A minibinder against a Planctomycetaceae acylphosphatase

This site on a Planctomycetaceae acylphosphatase mixes hydrophobic side chains with aspartates along a helix and a neighbouring strand. A binder has to cover the nonpolar surface without leaving those charges short of water or partners. All structures and binding outcomes described here came from computation, not experiment.

Target sequence: MCAGSQQPDSSAEAVCLRAIFQGRVQGVGFRYRTSKLASQYPIAGYVKNLSDGTVELVAQAGSKSILDQFFDDMMLMFATNVTDVSIQKSSPDPSCSQFEIKR

Starting 89-residue minibinder: SKEEEDAGIYKETKEVLAEIAIILIEILKLGGADEKKVKELIAELKEVMRAAFFPSENPPISPKELLKKAKKLREKFKKLLKEAEKANQ

Backbone model:
């Protein structure tokens, strides 16, 4: 969990999304390939396998446009694996500065 | 119901998009396809995928029209694959 200090103005522009991916998404290199893709974007957050067989992704960026582009590439990369995605807005964490794979 | 019918159409659209993704992988593995055409079709694919997986409350086109667009896009990718295969002969 990326937690940290309060930043009064930058959070108005920052966006954080929490996505749950369903399908053949565990045991297929999903987390590794997501992390590699994430390194091409100025995003922070994490990707984690959940016990129900889904994958959780939390992605945070300075604009929605950055996240939209990242999610577009994600969906293209995993179109044969992913059967559905649920996405919710989440609170940006200003102290979160890197993207990591979580267990 | 209308909602159940729409969900089924979106599901079918996602299946067509998965077929397109397989074709795209083959195109990229072969190489030799026109890079400008590949980029144009990928952009169209991203638009259709966004509409299928993240439909807005008031989508600009109906679920049936989106499925039709996905099927037409599949034909465009099949044609591009044939072109890539010829370039590698």
């Amino acid at each position: 969990m990326c937690a940290g200090s309060q930043q009064p103005d930058s959070s108005a522009e920052a966006v954080c999304l929490r996505a749950i991916f369903q399908g053949r998404v565990q045991g297929v290199g999903f987390r590794y390939r997501t992390s590699k893709l994430a390194s091409q974007y100025p995003i922070a957050g994490y990707v984690k396998n959940l016990s129900d067989g889904t994958v959780e992704l939390v992605a945070q960026a300075g604009s929605k446009s950055i996240l939209d582009q990242f999610f577009d590439d994600m969906m293209l990369m995993f179109a044969t694996n992913v059967t559905d995605v649920s996405i919710q807005k989440s609170s940006p964490d200003p102290s979160c500065s890197q993207f990591e794979i979580k267990r | 119901s209308k909602e159940e019918e729409d969900a089924g159409i979106y599901k079918e659209t996602k299946e067509v998009l998965a077929e397109i993704a397989i074709i795209l992988i083959e195109i990229l593995k072969l190489g030799g396809a026109d890079e400008k055409k590949v980029k144009e079709l990928i952009a169209e694919l991203k638009e259709v995928m966004r509409a299928a997986f993240f439909p807005s409350e008031n989508p600009p086109i109906s679920p049936k029209e989106l499925l039709k667009k996905a099927k037409k896009l599949r034909e465009k990718f099949k044609k591009l694959l044939k072109e890539a295969e010829k370039a590698n002969q």

At the start, binder Ala21, Met49, Phe53 and Phe54 together covered target Met75, Leu76, Ala79, Val85 and Ile87. Binder Lys14, Lys46 and Arg50 formed salt bridges with target Asp84, Asp73 and Asp72, respectively. Each variant of the binder was compared with the working design, the best up to that point.

The first variant combined alanine 21 to isoleucine with lysine 46 to arginine and was predicted to be harmful. Binder Ala21 had rested against target Ala79, and binder Lys46 against target Asp72 and Asp73. The variant could not be placed reliably, and neither substitution could be blamed alone.

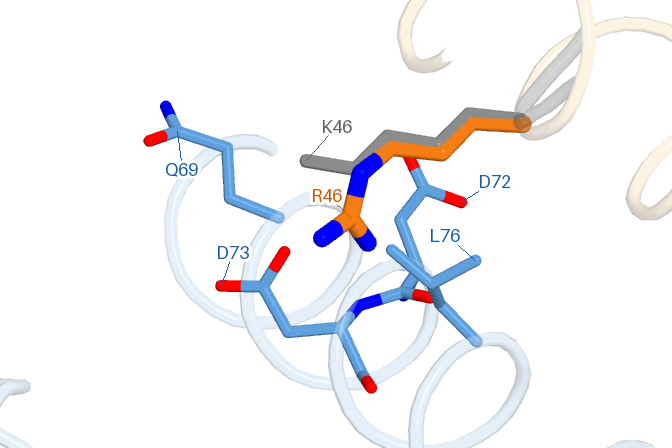
Lysine 46 (gray) to arginine (orange), overlaid on the earlier pose, with target Gln69, Asp72, Asp73 and Leu76 (blue). Each close-up shows one of several predicted models, with close polar atoms joined by dashes; the text counts only contacts that most of the models share.

Leucine 17 to alanine, in the first helix, was predicted to be very helpful and entered the working design. Neither side chain kept contact with the target, but neighbouring binder Ala18 now met target Thr80. Removing bulk may have let the helix settle closer.

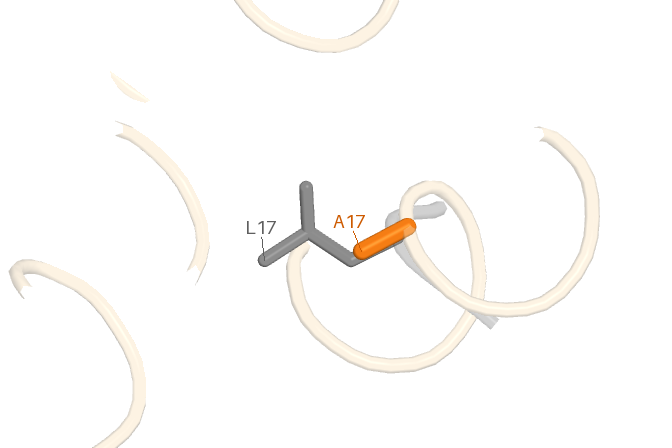
Leucine 17 to alanine, with no target residue near enough to draw.

Changing leucine 24 to tryptophan was predicted to be very harmful. This first-helix leucine had packed against target Leu76, and the variant had no dependable binding pose. The larger indole may have been hard to accommodate.

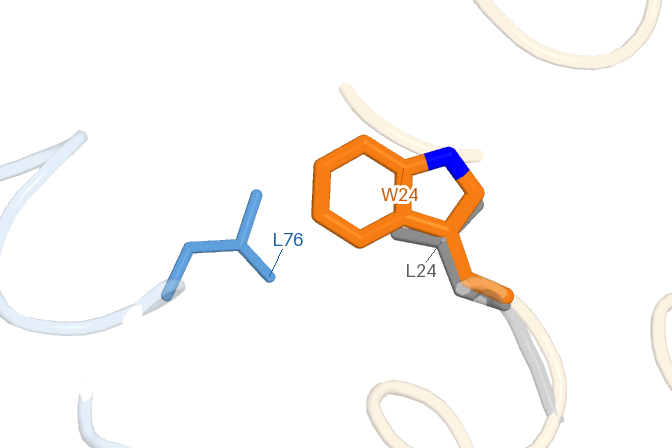
Leucine 24 to tryptophan, overlaid on the earlier pose, with target Leu76.

In the second helix, leucine 45 to lysine was predicted to do severe harm. The leucine had also touched target Leu76, and the binder's placement became uncertain without it. Burying a charge against a hydrocarbon side chain was a likely cost.

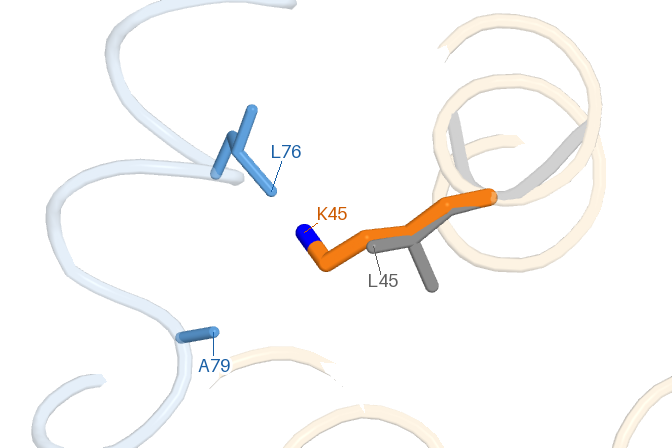
Leucine 45 to lysine, overlaid on the earlier pose, with target Leu76 and Ala79.

Together, lysine 14 to arginine and glutamate 75 to lysine were predicted to be very harmful. Binder Lys14 had paired with target Asp84, whereas binder Glu75, in the third helix, had no lasting target contact. No reliable complex emerged to show which change mattered.

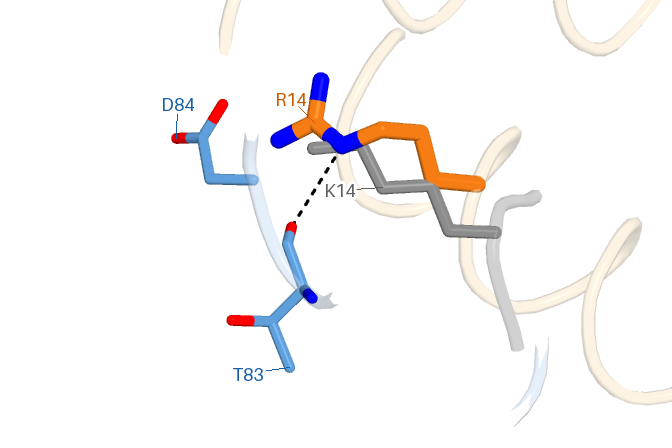
Lysine 14 to arginine, with target Thr83 and Asp84.

Lysine 14 to aspartate was strongly harmful in the prediction, leaving no clear pose. It put a short acid where the first helix had offered a positive charge to target Asp84, probably turning attraction into repulsion.

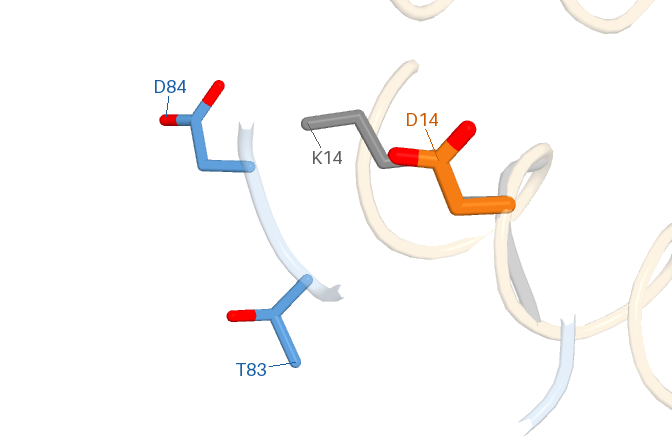
Lysine 14 to aspartate, overlaid on the earlier pose, with target Thr83 and Asp84.

Phenylalanine 53 to lysine was predicted to be very harmful. From the end of the second helix, the ring had spanned target Met75, Asp84 and Val85. The variant lacked a convincing pose, suggesting that a possible charge pair could not replace broad nonpolar packing.

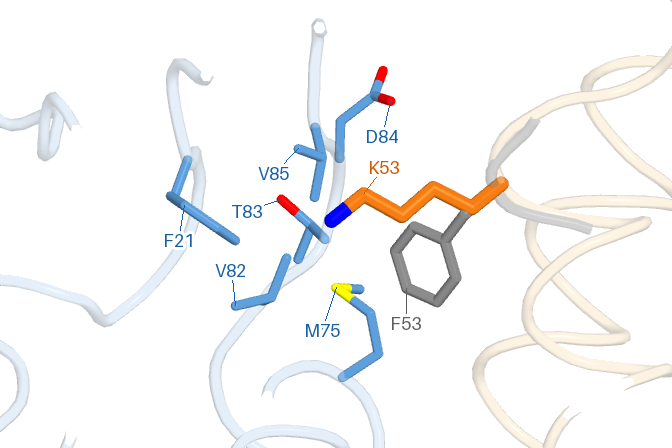
Phenylalanine 53 to lysine, overlaid on the earlier pose, with target Phe21, Met75 and Val82 through Val85.

Leucine 45 to isoleucine was predicted to be helpful and was kept. Both isomers packed against target Leu76, so the contacts did not explain the gain. Branching nearer the backbone may have improved the fit while keeping the spot hydrophobic.

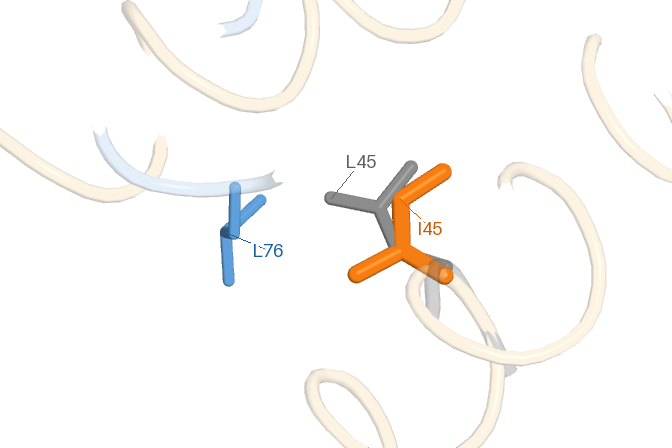
Leucine 45 to isoleucine, with target Leu76.

The pairing of isoleucine 25 to glutamate with methionine 49 to isoleucine was predicted to be helpful, and both were carried forward. Binder Glu25 grazed target Arg33, where isoleucine had made no stable contact. Binder Ile49 retained target Met75 and Leu76 but lost Ala79, while binder Phe53 gained target Thr83. Weak charge attraction or a less flexible hydrophobic side chain could have contributed, but their effects were not separated.

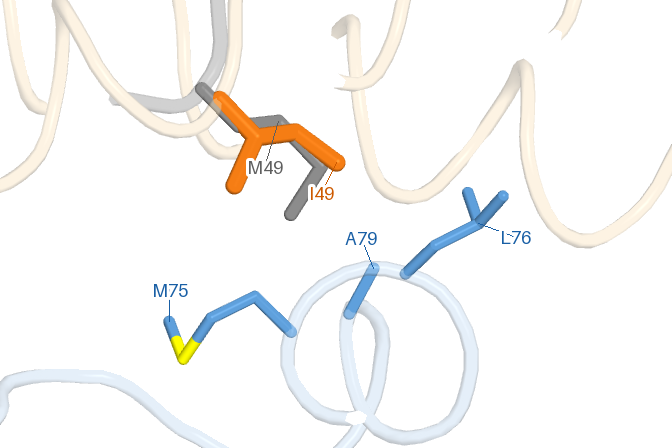
Methionine 49 to isoleucine, with target Met75, Leu76 and Ala79.

A variant carrying alanine 18 to threonine and lysine 46 to arginine was predicted to be very harmful. Binder Ala18 had sat against target Thr80, and binder Lys46 had lain along target Asp72 and Leu76 while pairing with Asp73. Either larger residue might have crowded the interface, though there was no trustworthy pose to check.

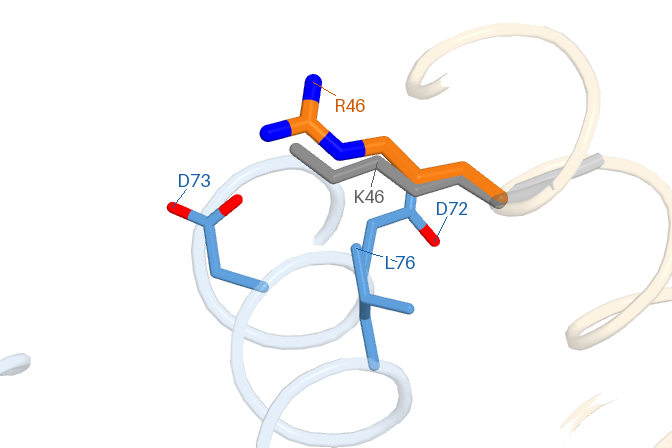
Lysine 46 to arginine, overlaid on the earlier pose, with target Asp72, Asp73 and Leu76.

Leucine 24 to valine with isoleucine 42 to arginine was predicted to be harmless, though no better, and was not adopted. The shorter valine lost steady contact with target Leu76. Binder position 42 had only brushed that leucine, and as arginine it also brushed target Asp73. The effects may have been small or may have cancelled.

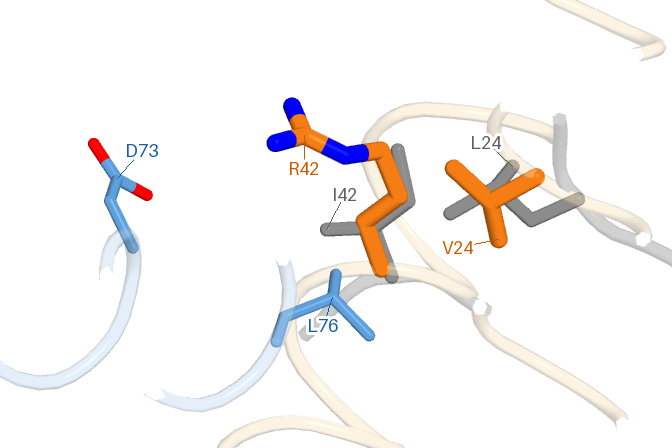
Leucine 24 to valine and isoleucine 42 to arginine, with target Asp73 and Leu76.

Combining leucine 24 to tryptophan with lysine 46 to arginine was predicted to be harmful. Here the tryptophan did pack against target Leu76. The arginine kept the contact with target Asp72 and the salt bridge to Asp73, but lost lysine's packing against Asp73 and Leu76. A poorer fit around that leucine could have come from either substitution.

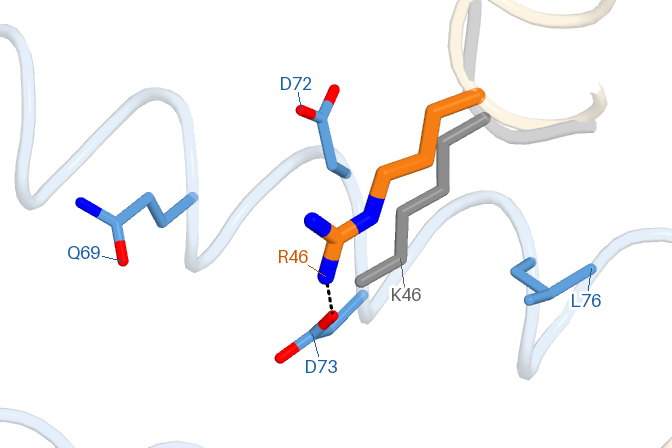
Lysine 46 to arginine, with target Gln69, Asp72, Asp73 and Leu76.

For phenylalanine 53 to serine, the predicted effect was harmful. The ring had covered target Met75 and Val82 through Val85, whereas serine scarcely reached Met75. As with lysine here, the loss of a broad hydrophobic surface was the likely cause.

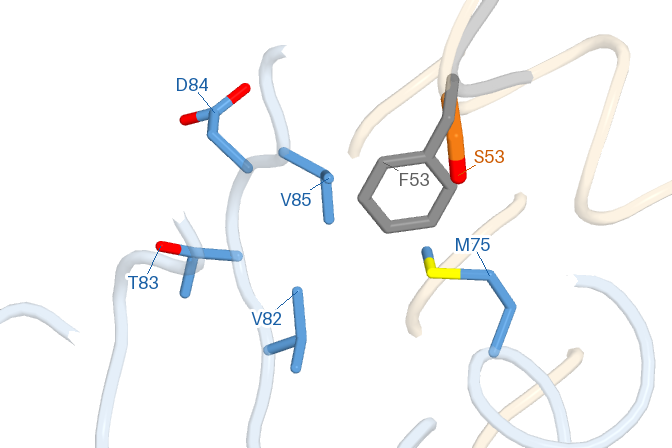
Phenylalanine 53 to serine, with target Met75 and Val82 through Val85.

Phenylalanine 54 to isoleucine, in the loop after the second helix, was predicted to be neutral, so phenylalanine stayed. Isoleucine kept target Ile87 and traded target Val85 for Phe71, apparently exchanging one nonpolar contact for a comparable one.

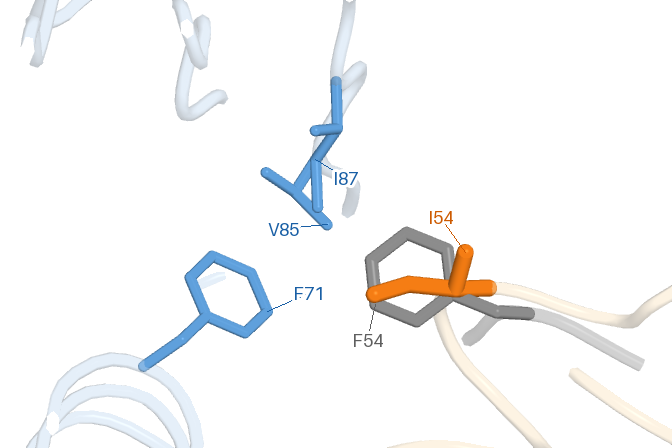
Phenylalanine 54 to isoleucine, with target Phe71, Val85 and Ile87.

Threonine 13 to valine made essentially no predicted difference and was not retained. Neither residue engaged the target consistently from this first-helix position, which may explain the tolerance.

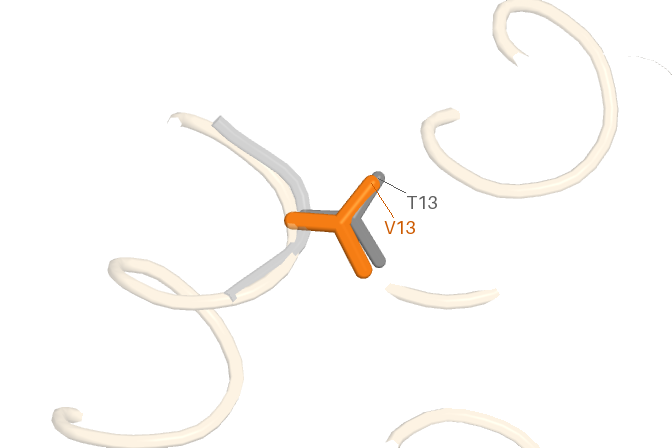
Threonine 13 to valine, with no target residue near enough to draw.

Glutamate 25 to phenylalanine together with arginine 50 to tyrosine was predicted to be very harmful. The pair removed binder Arg50's salt bridge to target Asp72 and binder Glu25's light touch on target Arg33, and the pose became unreliable. The lost salt bridge was a plausible cause but was not tested alone.

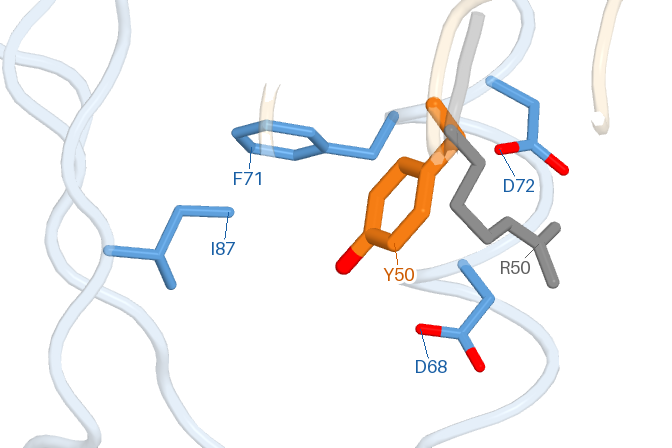
Arginine 50 to tyrosine, overlaid on the earlier pose, with target Asp68, Phe71, Asp72 and Ile87.

The best design overall carried leucine 17 to alanine, isoleucine 25 to glutamate, leucine 45 to isoleucine and methionine 49 to isoleucine. Its predicted binding ranked far above that of the start, with a confidently modelled interface.

Final sequence: SKEEEDAGIYKETKEVAAEIAIILEEILKLGGADEKKVKELIAEIKEVIRAAFFPSENPPISPKELLKKAKKLREKFKKLLKEAEKANQ

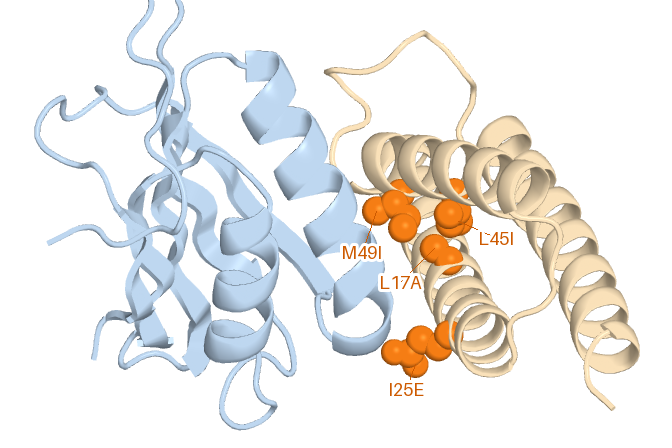
The final complex, with the target pale blue, the binder pale orange and the substituted side chains as orange spheres.

The predictions favored a hydrophobic centre, with aliphatic binder residues Leu24, Ile45 and Ile49 around target Leu76 and the aromatic ring of binder Phe53 reaching from target Met75 to the strand. Binder position 54 accepted either phenylalanine or isoleucine against target Ile87. In the first helix, small Ala17 was preferred to leucine, and binder Ala18 and Ile22 lay against target Thr80.

Around that centre, the favored design kept basic side chains. Binder Lys46 paired with target Asp73 and binder Arg50 with target Asp72, while binder Lys14, earlier paired with target Asp84, ended up hydrogen-bonded to the backbone of target Thr83. In the binder, the predictions argued against aspartate at 14, tryptophan at 24, lysine at 45, and lysine or serine at 53. Arginine at 14 or 46 and tyrosine at 50 also warranted caution, although each appeared only alongside another substitution.